# Designing a minibinder against a DUF4404 family protein

The target is a DUF4404 family protein from Burkholderiales.

Target sequence: MDQEQLKASLKGLHKQLANTEEVDHELQHLLAVLNSDIEQILDKEDEREADANTFGLAGRARELTARFAAQHPTLEPTLRELARILGNMGI

Starting binder: SESEEEALETKEGVLLILGRILFDFFVKHGLLTKRRARILARLARRIARRSGNPGLSELARRAYRRFRAAAQ

Here is the predicted structure of the unmutated complex.
């Protein structure tokens, strides 16, 4: 059940982003922050958790959900579901 | 595909799929930079080298080639 919902959420996110016609600066910035979060995950693994209290992707997705609620209402439910699923996986 | 469904069973596979989604978004909107592509290539290479799952390793190698080409 969770795997099917994860698949649907990722496909939904991909489709919604592919169909976005205009990308405002906040959306650009927040997706670039997700890209940088991936770099932080890779760096943390290389450093073997030298600084333990790092923000995960689930936490970032929750932050994006809160910030997008007004300006990107079509993305907000998808990001909220993704944050829930990523949190359950410990990311 | 079967490889993508297997990828969803692991944290690494989910990260790879998210990386592909970000890459496609950046390309579509002219937002891809060499640095952003290098980060994603680094992710894909890590997964390809470390995964014990042949399907995930194959997906990661294909993604790596695509992301590395954009990073150069």
């Amino acid at each position: 059940m969770d795997q099917e919902q994860l698949k649907a959420s990722l496909k939904g996110l991909h489709k919604q982003l592919a169909n976005t016609e205009e990308v405002d600066h906040e959306l650009q910035h927040l997706l670039a922050v997700l890209n940088s979060d991936i770099e932080q995950i890779l760096d943390k693994e290389d450093e073997r958790e030298a600084d333990a209290n790092t923000f995960g992707l689930a936490g970032r997705a929750r932050e994006l959900t809160a910030r997008f609620a007004a300006q990107h209402p079509t993305l907000e439910p998808t990001l909220r579901e993704l944050a829930r699923i990523l949190g359950n996986m410990g990311i | 595909s079967e490889s993508e469904e297997e990828a969803l069973e692991t944290k690494e596979g989910v990260l790879l799929i998210l990386g592909r989604i970000l890459f496609d978004f950046f390309v579509k909107h002219g937002l891809l930079t060499k640095r952003r592509a290098r980060i994603l290539a680094r992710l894909a290479r890590r997964i390809a080298r470390r995964s014990g799952n042949p399907g995930l390793s194959e997906l990661a190698r294909r993604a790596y080639r695509r992301f590395r080409a954009a990073a150069q």

Every structure and binding effect described here is inferred by computation, not observed in an experiment.

## 1. What does L15F/F26K do to the starting binder?

It is predicted to weaken binding greatly, and the mutant cannot be placed reliably on the target. In the starting design, binder L15 rests against target I41, and binder F26 against target L31, A32 and N35. Extra bulk at the first site or a charge at the second could each disrupt a largely nonpolar fit.

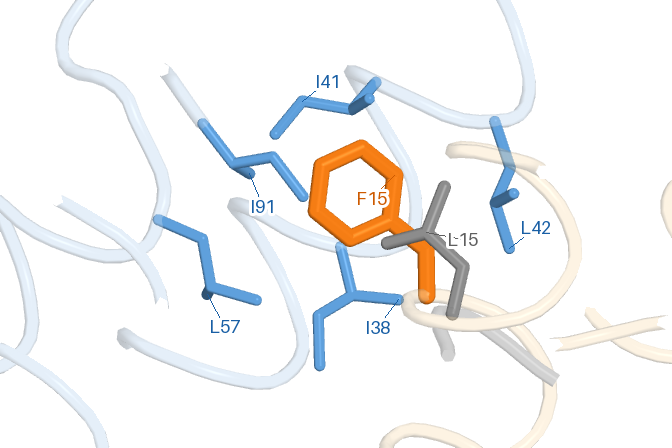
L15F near target I38, I41, L42, L57 and I91, with the old side chain gray, the new one orange and target residues blue. Throughout, dashed lines are the polar contacts of just the one model drawn; some don't hold up in repeat predictions, and the text doesn't count them.

## 2. How does I17V/L43I compare with the start?

Predicted affinity rises, and this mutant becomes the incumbent. On the binder's second helix, the smaller V17 still meets target L10. On the third, I43 keeps leucine's contacts with target I38 and L42 and adds E39. Branching nearer the backbone may suit position 43, though neither swap is tested alone.

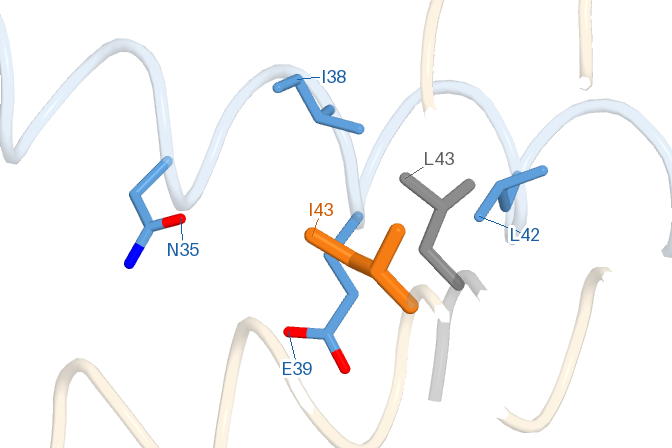
L43I beside target N35, I38, E39 and L42.

## 3. What follows from D24Q/R36L?

The pair is predicted to impair binding severely. Binder Q24 preserves the hydrogen bond to target H14 but no longer lies snugly against it. Binder R36 hydrogen-bonds to target Q28, which leucine's side chain cannot do, and L36 touches target A32 instead. Losing that polar link may be part of the cost.

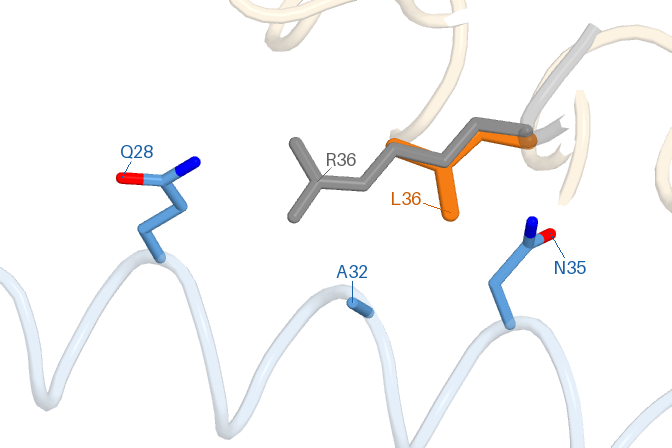
R36L with target Q28, A32 and N35.

## 4. Where does V14M/F25L leave the complex?

It is predicted to destabilize the complex greatly, leaving no trustworthy binding arrangement. In the incumbent, binder V14 touches target M89, while binder F25 spreads over target L17, V23, L27 and L31. One swap lengthens a compact side chain and the other removes a broad ring, and this mutant cannot separate their effects.

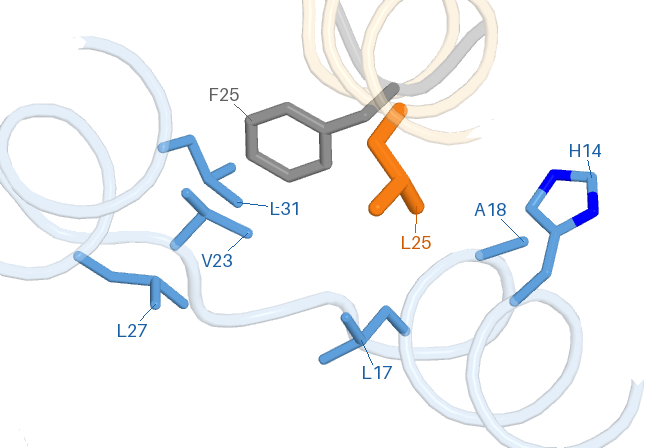
F25L among target H14, L17, A18, V23, L27 and L31.

## 5. What about L18I/G19R?

This mutant is predicted to strengthen binding and becomes the incumbent, carrying V17 and I43 with it. Binder I18 keeps target L10 and also reaches L82. Where glycine only grazed target I38, R19 lies along N35, I38 and E39 and forms a salt bridge with E39. Arginine's long stem and charged tip seem suited to this mixed surface, although the swaps share the credit.

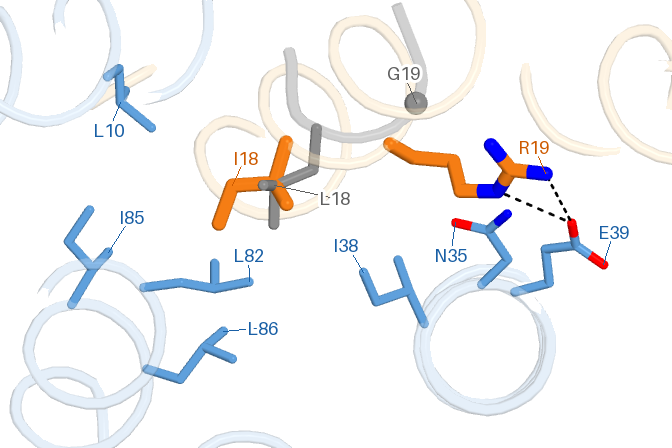
L18I/G19R with target L10, N35, I38, E39 and L82.

## 6. How does I21V/F25L fare?

Predicted affinity holds about level, so the incumbent stays. Binder V21 gives up target L10 and L13, keeps H14 and gains L17. Binder L25 retains target L17 and V23 but loses T20 and L31. Since F25L is tolerated here, V14M looks the likelier problem in mutant 4, though the surrounding sequence differs.

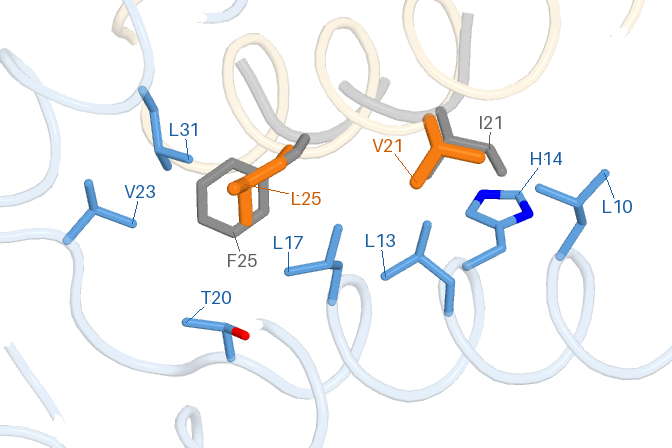
I21V/F25L near target L10, L13, H14, L17, V23 and L31.

## 7. What is the effect of D24S/L40I?

These swaps are expected to hurt badly. Binder position 24 now only brushes target H14, as either aspartate or serine. Binder I40 draws away from target E39, which leucine touched, and binder R36 loses its salt bridge to that glutamate. Poorer contact around E39 may contribute, but these modest changes hardly explain so large a drop.

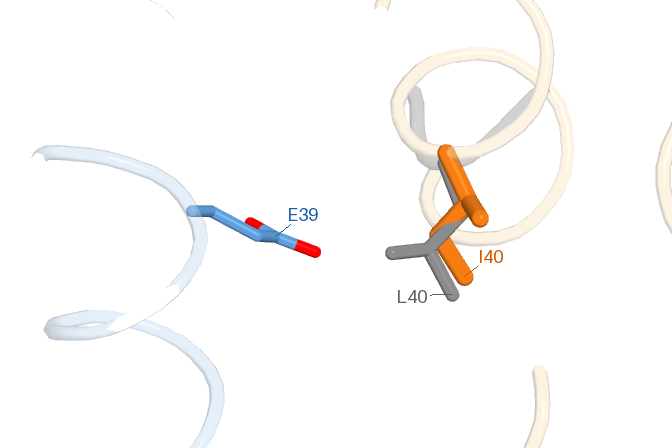
L40I next to target E39.

## 8. Does E12R/I43V change the picture?

Predicted binding is essentially unchanged, and the incumbent remains. Like the glutamate before it, binder R12 touches target L42, and it adds a hydrogen bond to that residue's backbone and a salt bridge to target E45. Meanwhile binder V43 keeps target L42 but loses E39 and D43. Gain and loss may cancel, or both may matter little.

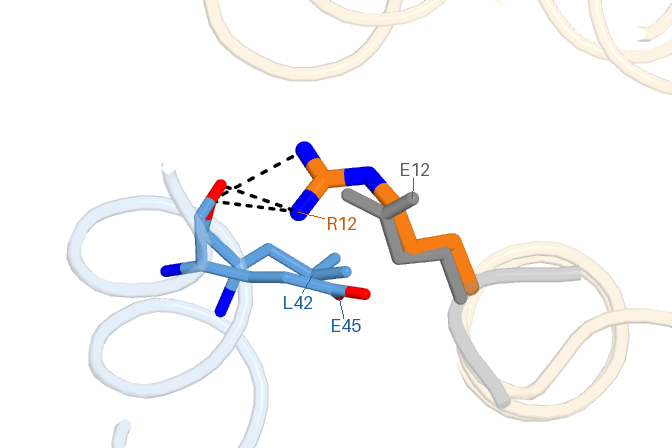
E12R alongside target L42 and E45.

## 9. What happens with E5Y/L8K?

Predicted affinity falls steeply. In the incumbent's first helix, E5 makes a salt bridge with target K7 and a backbone hydrogen bond with Q3, while L8 leans on target K7 and L10. Neither replacement holds a lasting contact. Removing an acid and adding a lysine near target K7 plausibly turns attraction into repulsion.

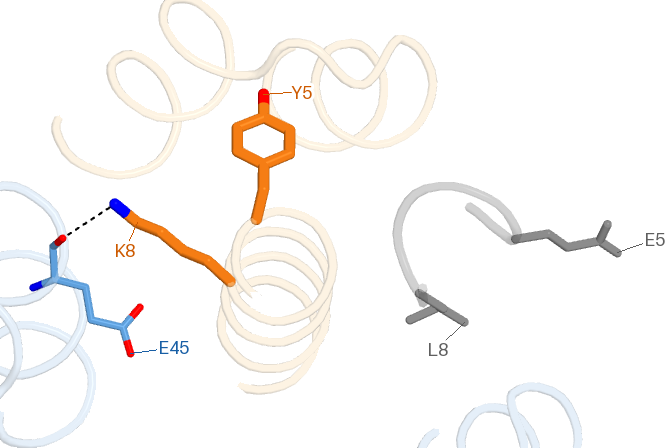
E5Y/L8K and target E45, with the old binder laid onto the new pose.

## 10. What does L16E/I47L bring?

It is predicted to leave binding about where it was, so neither swap is kept. Binder position 16 only skims target L42 with either side chain, which probably explains why a charge is tolerated. Binder L47 meets target L42 just as isoleucine did.

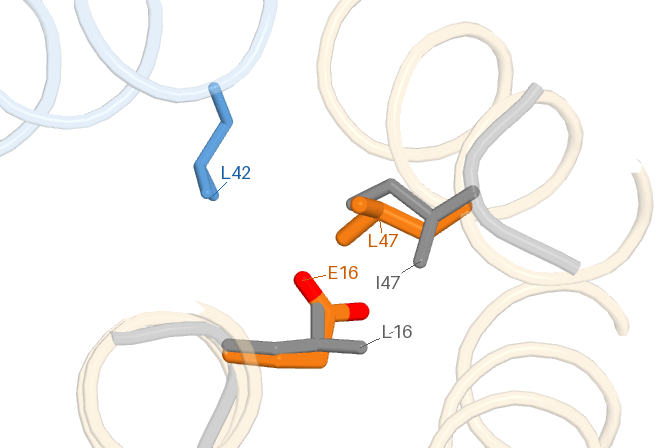
L16E/I47L around target L42.

## 11. How does the binder respond to L15M/D24L?

The mutant is predicted to weaken binding drastically, with no dependable placement on the target. In the incumbent, binder L15 nestles among target I38, I41, L42, M89 and I91, and flexible methionine may fit that cluster less well. Binder D24 scarcely meets target H14, yet every mutant replacing it so far has fared poorly, so either swap could be responsible.

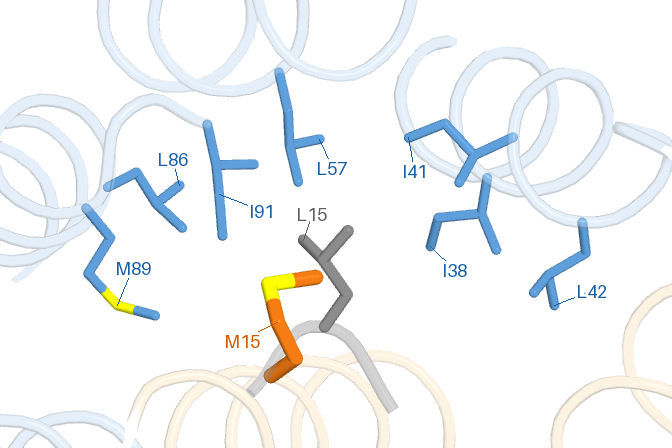
L15M among target I38, I41, L42, M89 and I91.

## 12. And E5W/L8M?

This combination is predicted to impair binding. Binder W5 lies against target K7 and K11, but the salt bridge to K7 and backbone hydrogen bond to Q3 are gone. Binder M8 keeps target K7 and L10 and adds L6. As in mutant 9, an aromatic ring seems a poor substitute for the acid opposite K7.

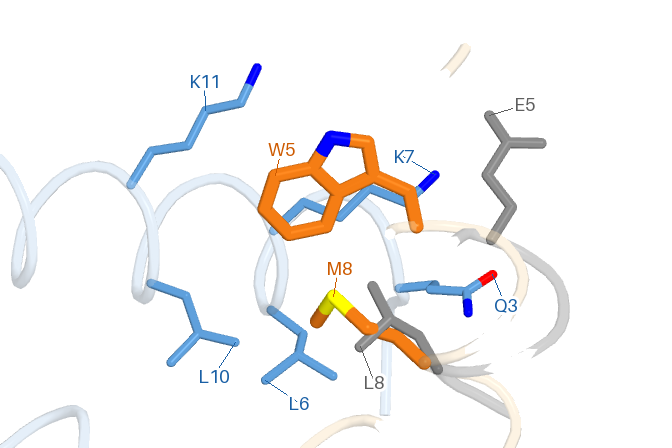
E5W/L8M with target Q3, L6, K7, L10 and K11.

## 13. What comes of L8F/R19A?

Predicted affinity falls. Binder F8 keeps leucine's partners and adds target L6. Binder A19, however, only grazes target I38, giving up arginine's contact with N35 and its salt bridge to E39. That loss is the more visible explanation, though the larger ring at position 8 may also carry a cost.

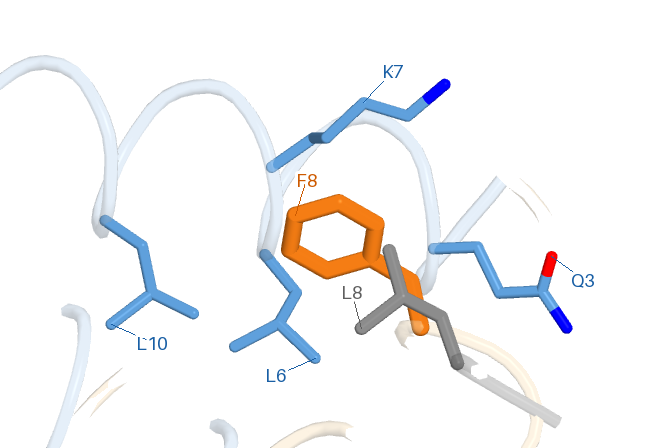
L8F beside target Q3, L6, K7 and L10.

## 14. How does I18L/R19L compare with the incumbent?

It is predicted to destabilize the complex substantially. Returning binder position 18 to leucine keeps target L10 but forfeits L82. Binder L19 reaches target I38, but not N35 or E39. Together with mutants 5 and 13, this suggests that position 19 benefits from a positive tip as well as nonpolar bulk.

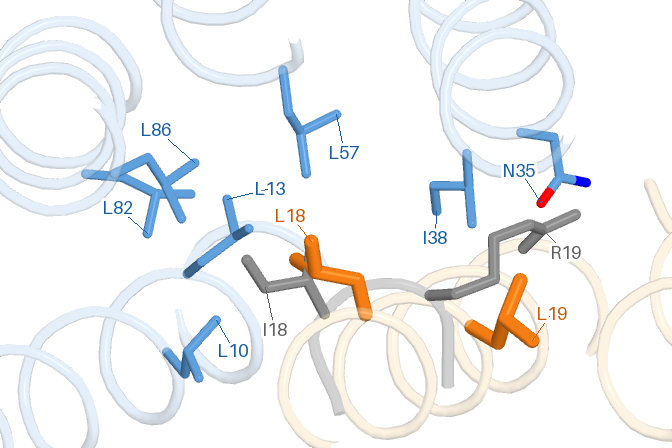
I18L/R19L with target L10, N35, I38 and L82.

## 15. What does I21F/L22M do?

The pair is expected to hurt binding. Binder F21 meets the same target L10, L13 and H14 as isoleucine, and binder M22 extends beyond target N35 to L34 and I38. Elsewhere, binder F26 loses target A32 and binder L40 loses target E39. The larger side chains may shift the fit, but the contacts offer no clear cause.

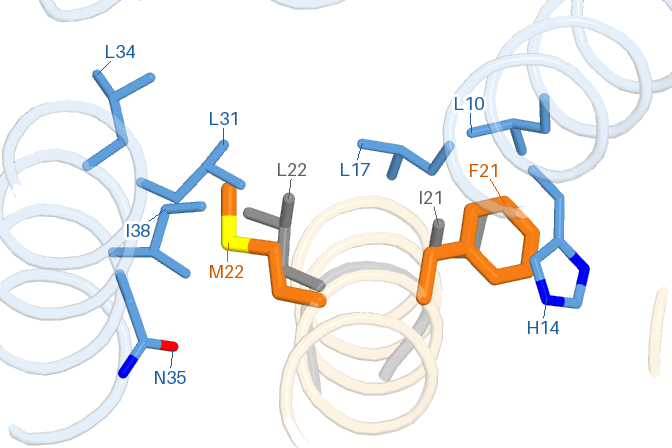
I21F/L22M near target L10, H14, L34, N35 and I38.

## 16. Which way does I18M/D24Y move binding?

It is predicted to weaken binding. Binder M18 keeps target L82 and gains I38 and L86 but leaves L10, and binder L8 also loses target L10. Binder Y24 lies against target H14. The new contacts may not compensate for uncovering L10, although replacing D24 again confounds the reading.

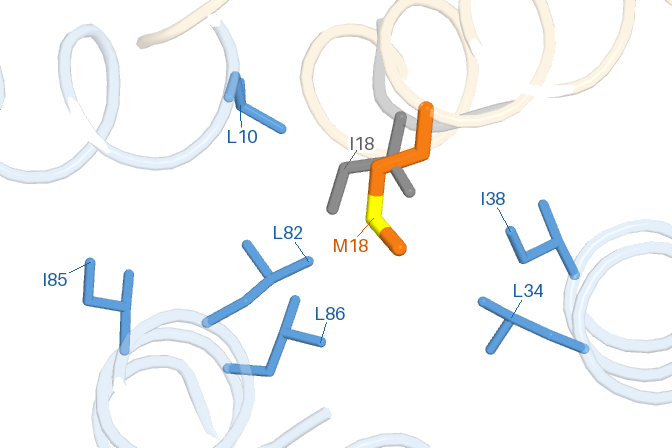
I18M among target L10, I38, L82 and L86.

## 17. What results from I21S/H29N?

Predicted affinity drops. Binder S21 hydrogen-bonds to target H14 but abandons L10 and L13. Binder N29 keeps target V23 while losing E21 and histidine's hydrogen bond to the T20 backbone. Valine at position 21 also lost those leucines in mutant 6 with no net penalty, so serine's polarity or the weaker hold on the target loop may matter more.

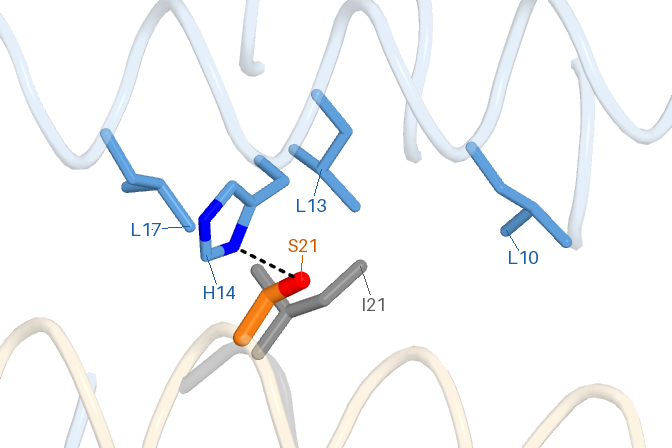
I21S next to target L10, L13, H14 and L17.

## 18. How does E12I/F25P fare?

These swaps are predicted to impair binding severely, and no convincing complex emerges. In the incumbent, binder E12 touches target L42, and binder F25 covers target L17, T20, V23 and L31. Proline removes that ring and tends to break helices, making it the likelier cause, though E12I is not tested alone.

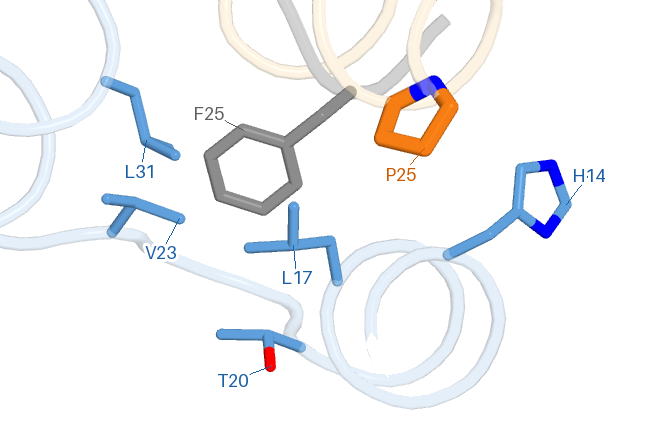
F25P with target H14, L17, T20, V23 and L31.

## The final design and what this target wants

The best design overall is mutant 5, which carries I17V/L18I/G19R/L43I. It has a confidently modelled interface and is predicted to bind far more strongly than the start.

Final binder: SESEEEALETKEGVLLVIRRILFDFFVKHGLLTKRRARILARIARRIARRSGNPGLSELARRAYRRFRAAAQ

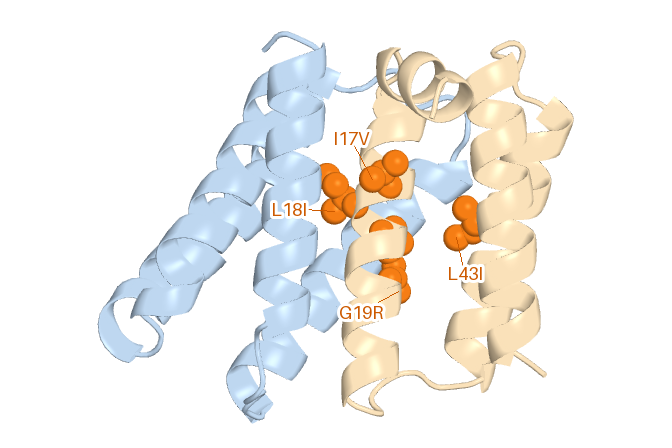
The whole final complex, with the target pale blue, the binder pale orange and side chains that differ from the start as orange spheres.

Because swaps always come in pairs, preferences at single positions remain inferences. The predictions favor a nonpolar face on the binder's second helix. L15 fills the cluster around target I38, I41 and M89, with compact V14 nearby, while V17, I18 and I21 gather around target L10. F25 and F26 cover the patch around target L17, V23 and L31. On the third helix, I43 and I47 meet target L42.

Around this core, the predictions favor matched polar groups: binder E5 opposite target K7, binder R19 and R36 at target E39, and binder H29 at the target T20 backbone. D24 is worth keeping despite its slight contact, since every mutant replacing it is predicted to bind more weakly. There appears to be room for glutamate at binder position 16, arginine at 12, valine at 21 or 43, and leucine at 25 or 47, at least in the pairs tried.

The predictions argue against enlarging the binder's core side chains, putting lysine at 8 or 26, placing serine at 21 or proline at 25, and trading salt bridges for nonpolar contact. Touching more of the target does not by itself raise predicted affinity.